Biochemist: The site on FliS, a flagellar secretion chaperone from Bacillota, mixes greasy helical surface with acidic and basic side chains. How does a nanobody cover the one while accommodating the others?

The target is: MKRGDSMDRYSNGYEVYQENQISTSSRSGLLLMLYDGALKFLRFALTAMEEKKVEEAHGNLVKVQDILNELMATLNFDAGEIAGKLYSLYEYMNQELIDANIQKDSEKVEKVYGMLEELRNAWAKAMDPA

The starting nanobody is: QVQLVESGGGLVQAGGSLRLSCVVSGSTFSTSLIGWYRQAPGKQRELVAAILSSGITLYVDSVKGRFTISKDNAKKTVYLQMNSLKPEDTADYFCNLRPRYGSGVEVWGQGTQVTVSS

In silico complex, binder last:
Amino acid sequence: MKRGDSMDRYSNGYEVYQENQISTSSRSGLLLMLYDGALKFLRFALTAMEEKKVEEAHGNLVKVQDILNELMATLNFDAGEIAGKLYSLYEYMNQELIDANIQKDSEKVEKVYGMLEELRNAWAKAMDPA
Amino acid sequence: QVQLVESGGGLVQAGGSLRLSCVVSGSTFSTSLIGWYRQAPGKQRELVAAILSSGITLYVDSVKGRFTISKDNAKKTVYLQMNSLKPEDTADYFCNLRPRYGSGVEVWGQGTQVTVSS
């Protein structure tokens, strides 16, 4: 419910960004690889948190933050205001993961996972020409 | 201006190894995302592995555990160590550089051919 409201505010924006920025095969493959990498490290972090492996959870969450920073750095702000909205969404995810790591709050990690999974699936659907 | 030169391709038997090198000339190496792509005859060019400016390495599933991407900042060189090679790895391999900042255009090398015989 709360996640759905947040994603609705950005859904039209990322559709426009997809059409303008993700159509090239070299960029589309990289974008999916970044999302898949982040999702993988989030799963590792969740497992580590469940097993009380604090150092391992920290390391995996930092890897996700590095991927989010890469996603933010690759945004093309000349393509319109939609890049700014995606930037803010990635910033939000980064902050949630920082807080999750400090507070040992796996629910925040699961929330970020769901948001990234939705974005990943949306990009993958848009890139499938068939 | 940024230029990429790949080397290290060749003919190798299945199960063998090769190490590809991508030498980057220019000032954006340490802040760029660098990737290896490959293109088999009749297929689209596909991403194989990437190394982020932070040093994080990522791989497609088909090469995970067999290929290793790494970089040497002093030599401005990115490597792709390819082990346990299969005939389906046969392709032209291309290095790609994406500047992290600004509207910089991605840069491609000319490629190096890898042929894996059965």

Structural biologist: The structures and outcomes I describe are computed predictions, unverified by measurement. Numbering is sequential along each chain, with no antibody scheme. Mutations are always in the nanobody, and their contact partners are in FliS.

Biochemist: Gly102 in CDR3 has no steady contact. Does phenylalanine in its place improve binding, or is it a liability?

Structural biologist: Neither; it's predicted to be neutral, and isn't kept. The ring only grazes target Ala73.

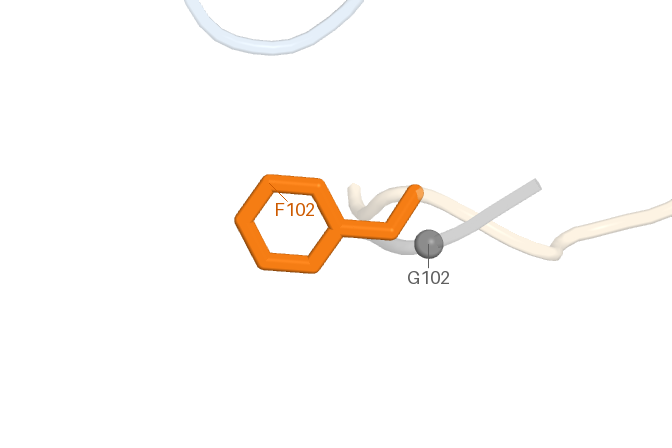
Phenylalanine in place of Gly102, with no target residue near enough to draw; close-ups show old side chains gray, new ones orange and target residues blue. In every panel, a dashed line is a polar contact in that particular model; the text follows the consensus of the predictions, so the two can differ.

Biochemist: Leu33 in CDR1 rests against target Leu30 and Glu70. Does tyrosine there disrupt association?

Structural biologist: Yes, predicted association is severely disrupted. No reliable pose emerges, perhaps because the ring is too large.

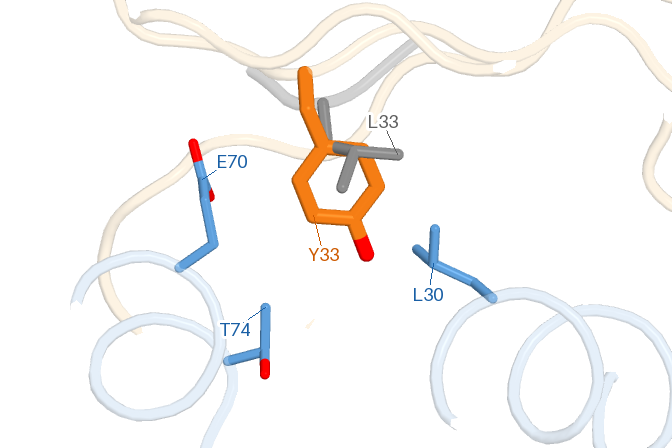
Tyrosine in place of Leu33, with target Leu30, Glu70 and Thr74.

Biochemist: Ser54 in CDR2 touches target Asp66. I'm worried tyrosine there might wreck binding. Should I be?

Structural biologist: Yes, binding is predicted to worsen greatly. The complex has no dependable arrangement, so crowding is only a guess.

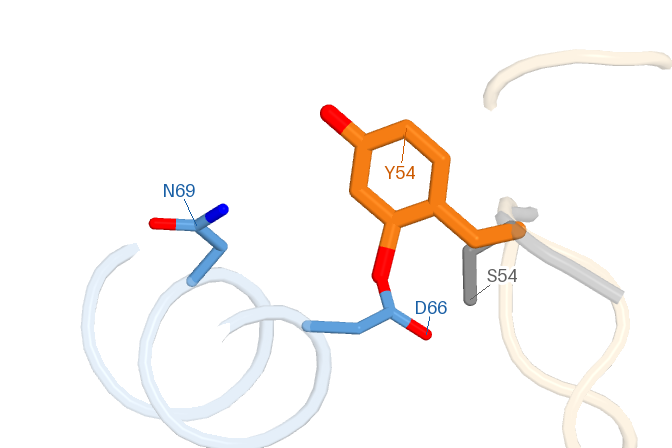
Tyrosine in place of Ser54, with target Asp66 and Asn69.

Biochemist: Ala50 in CDR2 brushes target Leu30 and Met33. What is the expected outcome of glycine there?

Structural biologist: Probably diminished binding. The Leu30 contact goes, although nanobody Arg100 gains a salt bridge to Glu70. The methyl may fill a small gap or steady the backbone.

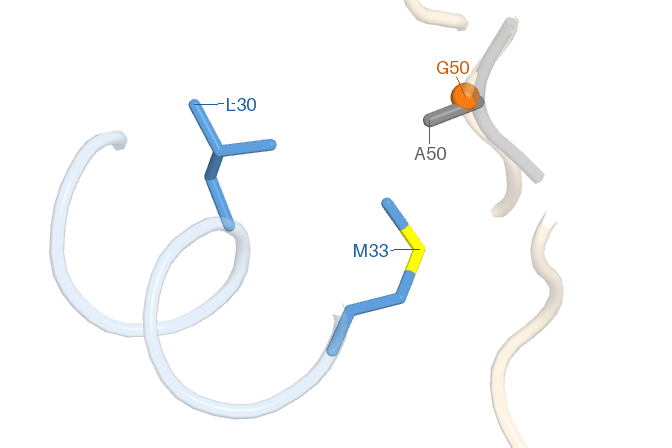
Glycine in place of Ala50, with target Leu30 and Met33.

Biochemist: Tyr101 in CDR3 has no lasting partner. Before I order glycine in its place, does it hurt binding?

Structural biologist: No, it's predicted to help, and this becomes the best design so far. Glycine has no lasting partner either, so contacts don't explain the gain.

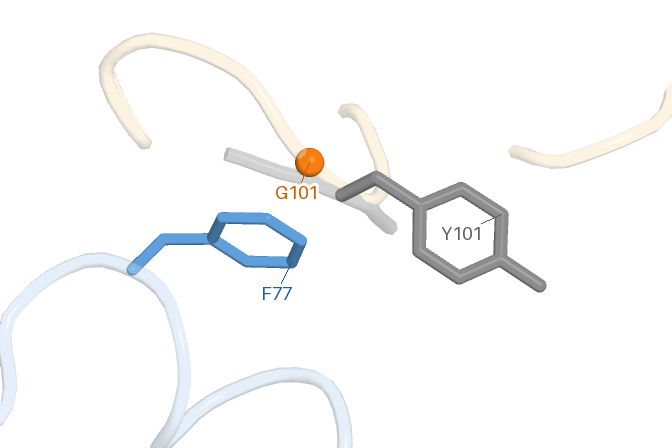
Glycine in place of Tyr101, with target Phe77.

Biochemist: Arg98 in CDR3 hydrogen-bonds to target Ser26 and lies against Leu30 and the similarly charged Arg27. Is asparagine there an improvement or a liability?

Structural biologist: A predicted liability. Asparagine only skims Arg27 and Leu30, so lost contacts may outweigh the relief from repulsion.

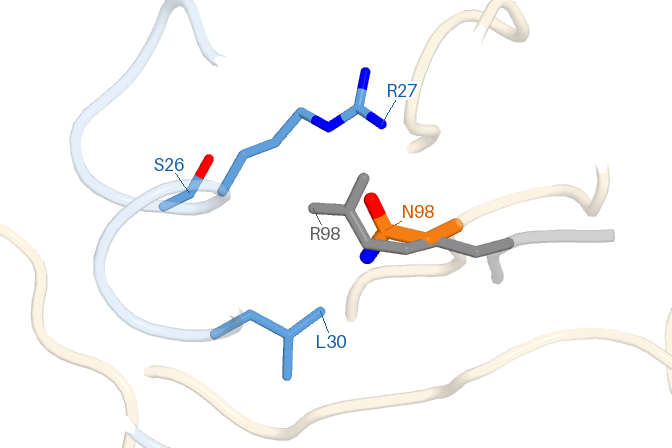
Asparagine in place of Arg98, with target Ser26, Arg27 and Leu30.

Biochemist: Leu52 in CDR2 meets target Leu34, Ile67 and Glu70. Does isoleucine there disrupt association?

Structural biologist: No, modelled association is promoted, and the mutation stays. Isoleucine trades Leu34 for Asp66, while nanobody Ser53 gains hydrogen bonds to Glu70, and Ser54 one to Asp66. Branching nearer the backbone may position the loop for these acids.

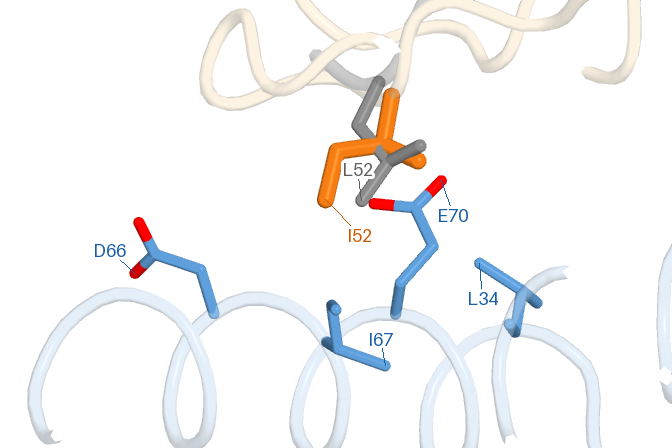
Isoleucine in place of Leu52, with target Leu34, Asp66, Ile67 and Glu70.

Biochemist: Ile56 in CDR2 leans on target Phe41 and Lys63. Should I worry about valine there?

Structural biologist: No, it's expected to enhance binding, and it's carried forward. Valine keeps both partners and adds Asp66, though nanobody Gly102 loses a backbone hydrogen bond to Ala73. The smaller group may fit more closely.

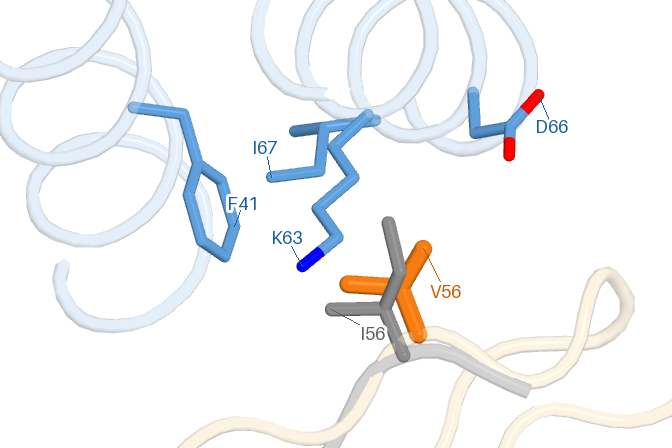
Valine in place of Ile56, with target Phe41, Lys63, Asp66 and Ile67.

Biochemist: Arg98 now touches just target Arg27 and Leu30. What is expected from asparagine in this background?

Structural biologist: Probably diminished binding again. It hydrogen-bonds to Arg27, which apparently doesn't repay the lost packing.

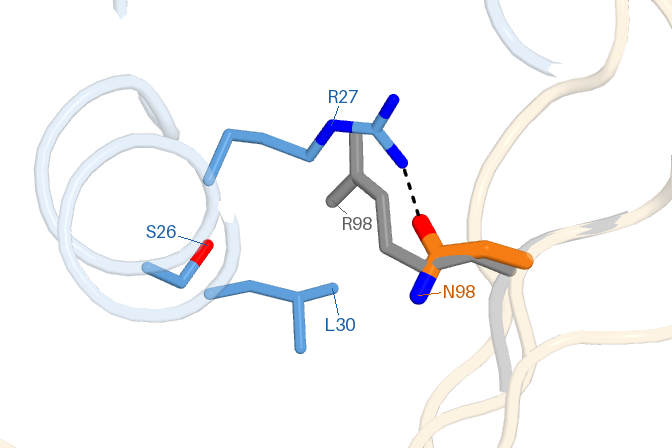
Asparagine in place of Arg98, with target Ser26, Arg27 and Leu30.

Biochemist: Ala50 still brushes target Leu30 and Met33. Before I order glycine there in this design, does it hurt?

Structural biologist: Yes, predicted binding suffers badly. Only a faint Met33 contact remains, suggesting that the methyl matters more than its light touch implies.

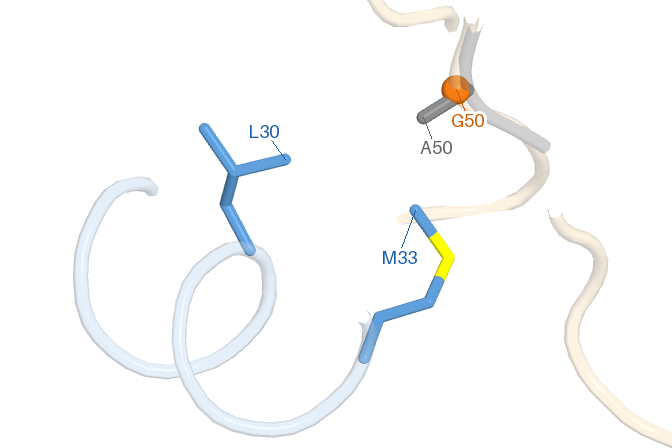
Glycine in place of Ala50, with target Leu30 and Met33.

Biochemist: This step puts serine in place of Thr28, leucine in place of Ile52, glutamate in place of Arg98 and tyrosine in place of Gly101. Thr28 in CDR1 has no steady partner, Ile52 meets target Asp66, Ile67 and Glu70, Arg98 meets Arg27 and Leu30, and Gly101 now bonds to Ala73's backbone. Improvement or liability?

Structural biologist: A large predicted liability. Glu98 forms a salt bridge with target Arg27, Tyr101 adds packing against Leu75, Asn76 and Phe77, and Ser28 stays unengaged. But Leu52 returns to Leu34, and hydrogen bonds vanish from nanobody Ser53 to Glu70 and Gly102 to Leu75. Undoing two earlier gains may contribute, though no mutation is isolated.

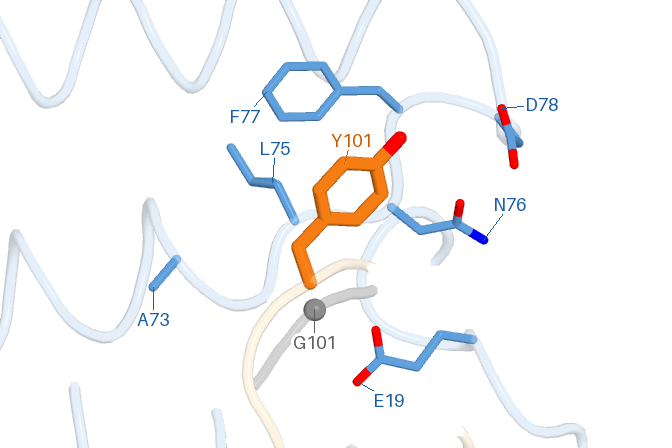
Tyrosine in place of Gly101, with target residues including Ala73, Leu75, Asn76 and Phe77.

Biochemist: Does asparagine in place of Leu33, which touches target Leu30 and Glu70, disrupt association?

Structural biologist: Yes, in the prediction. Asparagine hydrogen-bonds to Glu70 and nanobody Arg100 pairs with that acid, but the Leu30 contact goes, and nanobody Ile52 and Ser53 lose contacts. Leucine probably supports the neighbouring loop.

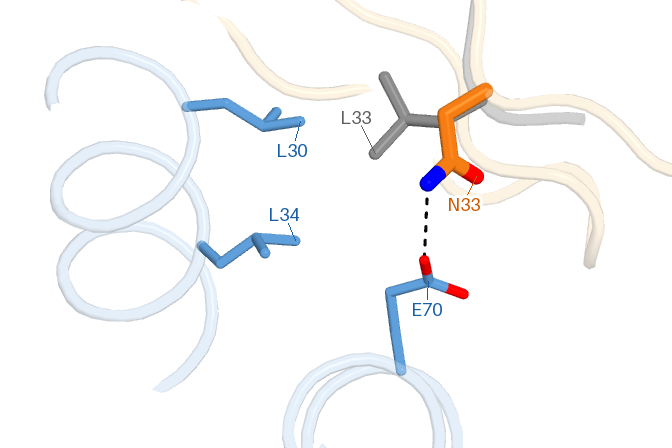
Asparagine in place of Leu33, with target Leu30, Leu34 and Glu70.

Biochemist: Consider alanine in place of that Leu33, phenylalanine in place of both Leu58 and Tyr59, and threonine in place of Ser103. In CDR2, Leu58 covers target Met33, Leu34 and Phe41, and Tyr59 grazes Met33; Ser103 in CDR3 grazes Asn76. Should I worry?

Structural biologist: Yes, binding is predicted to worsen sharply. Ala33 hardly reaches Glu70, Phe58 exchanges Phe41 for Gly37 and Ile67, and Phe59 and Thr103 touch only lightly. Nanobody Ser53, Val56 and Gly102 each lose a contact. Disturbed central packing is plausible, but I can't blame one mutation.

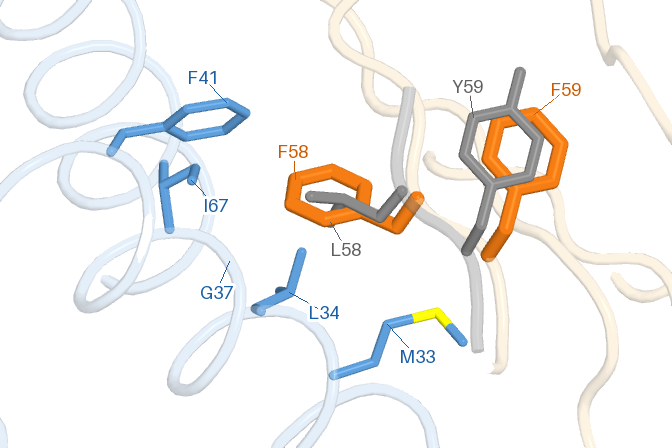
Phenylalanine in place of Leu58 and Tyr59, with target Met33, Leu34, Gly37, Phe41 and Ile67.

Biochemist: Gly102 shares a backbone hydrogen bond with target Leu75. What is the expected outcome of valine there?

Structural biologist: Probably unchanged binding, so glycine stays. Valine has no steady contact, but nanobody Arg100 gains a salt bridge to Glu70 and Ser103 settles against Asn76, perhaps compensating.

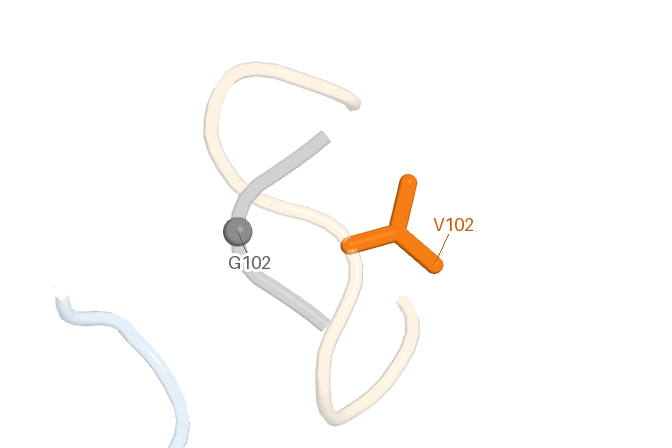
Valine in place of Gly102, with the old binder laid onto the new pose and no target residue near enough to draw.

Biochemist: Ile52 sits against target Asp66, Ile67 and Glu70. Before I order alanine there, does it hurt?

Structural biologist: Yes, modelled binding suffers greatly. Alanine retains only Glu70, nanobody Ser54 loses its bond to Asp66, and Arg98 leaves Leu30. A methyl seems too small to brace the loop.

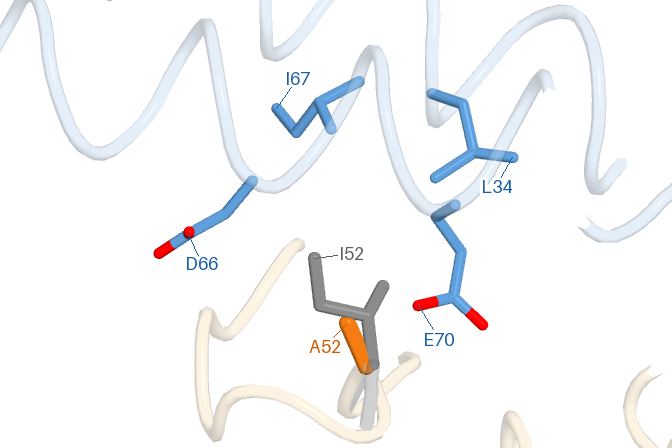
Alanine in place of Ile52, with target Leu34, Asp66, Ile67 and Glu70.

Biochemist: Is lysine in place of Leu33, beside target Leu30 and Glu70, an improvement or a liability?

Structural biologist: A severe predicted liability. Lysine keeps both contacts and adds a salt bridge to Glu70, yet nanobody Ser53, Gly101 and Gly102 lose backbone hydrogen bonds to FliS. Accommodating a long, charged group may displace both loops.

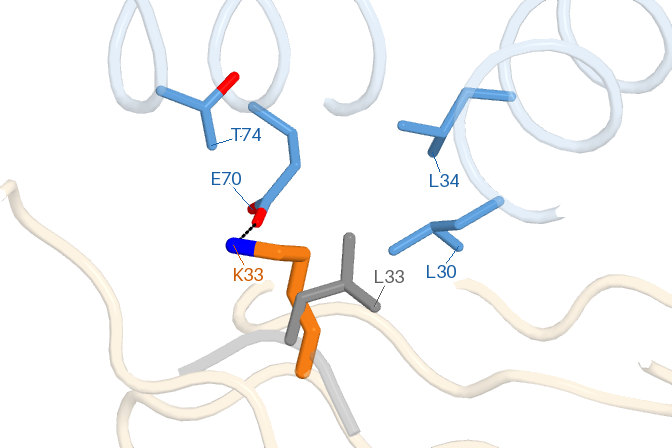
Lysine in place of Leu33, with target Leu30, Leu34, Glu70 and Thr74.

Biochemist: Glu106 in CDR3 hydrogen-bonds to target Ser26. Does histidine there disrupt association?

Structural biologist: Yes, association is predicted to weaken. Histidine lies against Arg27 without that bond, and other CDR3 contacts shift. An acid probably suits this polar, basic patch better.

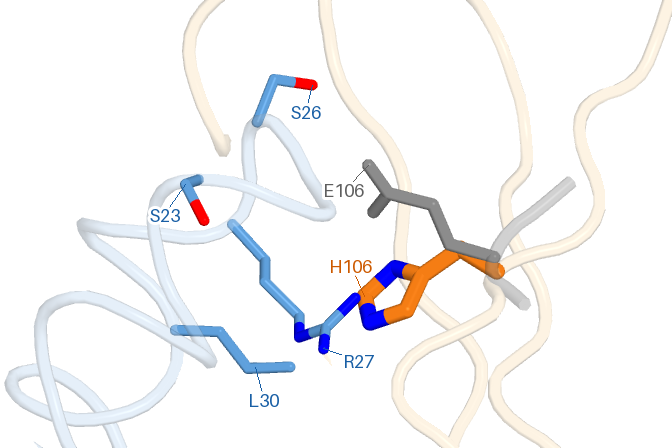
Histidine in place of Glu106, with target Ser23, Ser26, Arg27 and Leu30.

Biochemist: In CDR3, take asparagine in place of Arg98, proline in place of Arg100, phenylalanine in place of Gly102 and glutamate in place of Gly104. Arg98 touches target Arg27 and Leu30, Arg100 touches Ala73, Gly102 bonds to Leu75, and Gly104 has no steady partner. Should I worry?

Structural biologist: No, binding is predicted to improve, and all four are kept. Asn98 and the Glu104 backbone hydrogen-bond to target Arg27, Phe102 nestles against Ile22, Arg27 and Thr74, and Pro100 grazes Ala73. Nanobody Gly101 gains a bond to Gln21, and Glu106 one to Thr24. Since Asn98 alone is unfavourable and Phe102 alone is neutral in the starting design, the mutations may cooperate, but none can take the credit.

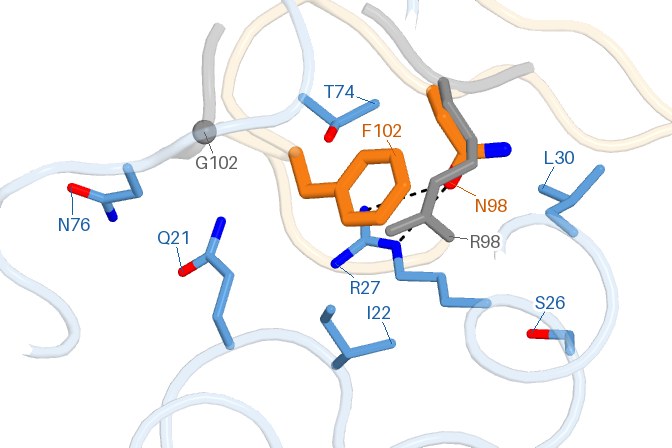
Phenylalanine in place of Gly102 and asparagine in place of Arg98, with target residues including Gln21, Ile22, Arg27 and Thr74.

Biochemist: Which design is best overall?

Structural biologist: That one, which also carries Ile52, Val56 and Gly101. It is predicted to bind far better than the start, with a confidently modelled interface.

Its sequence is: QVQLVESGGGLVQAGGSLRLSCVVSGSTFSTSLIGWYRQAPGKQRELVAAIISSGVTLYVDSVKGRFTISKDNAKKTVYLQMNSLKPEDTADYFCNLNPPGFSEVEVWGQGTQVTVSS

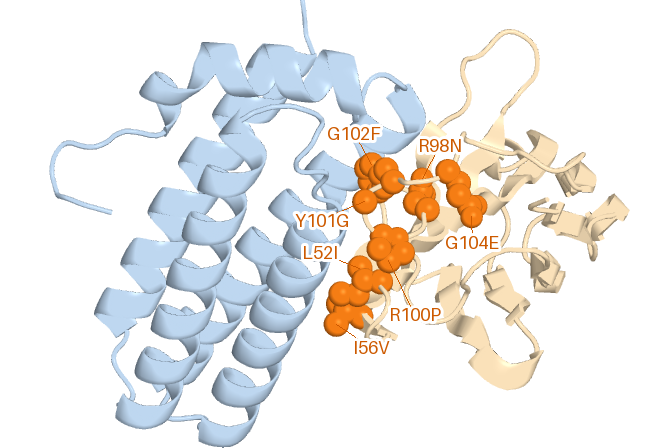
The whole final complex, with the target pale blue, the binder pale orange and side chains that differ from the start as orange spheres.

Biochemist: So what does FliS want from a binder?

Structural biologist: The predictions favor a closely fitted aliphatic centre: nanobody Leu33, Leu47, Ala50 and Leu58 over target Leu30, Met33 and Leu34. They favor beta-branched Ile52 and Val56 against target Ile67 and Phe41, with small, polar Ser53 and Ser54 bonding to Glu70 and Asp66. In CDR3, they favor glycine at 101, an acid at 106, and Asn98, Pro100, Phe102 and Glu104 as a set, making a less positive loop around target Arg27.

They argue against a bulky ring at nanobody position 33 or 54, polar replacements at 33, and trimming 50 or 52. Even a new salt bridge can accompany worse predicted binding when the surrounding packing or hydrogen bonds are lost.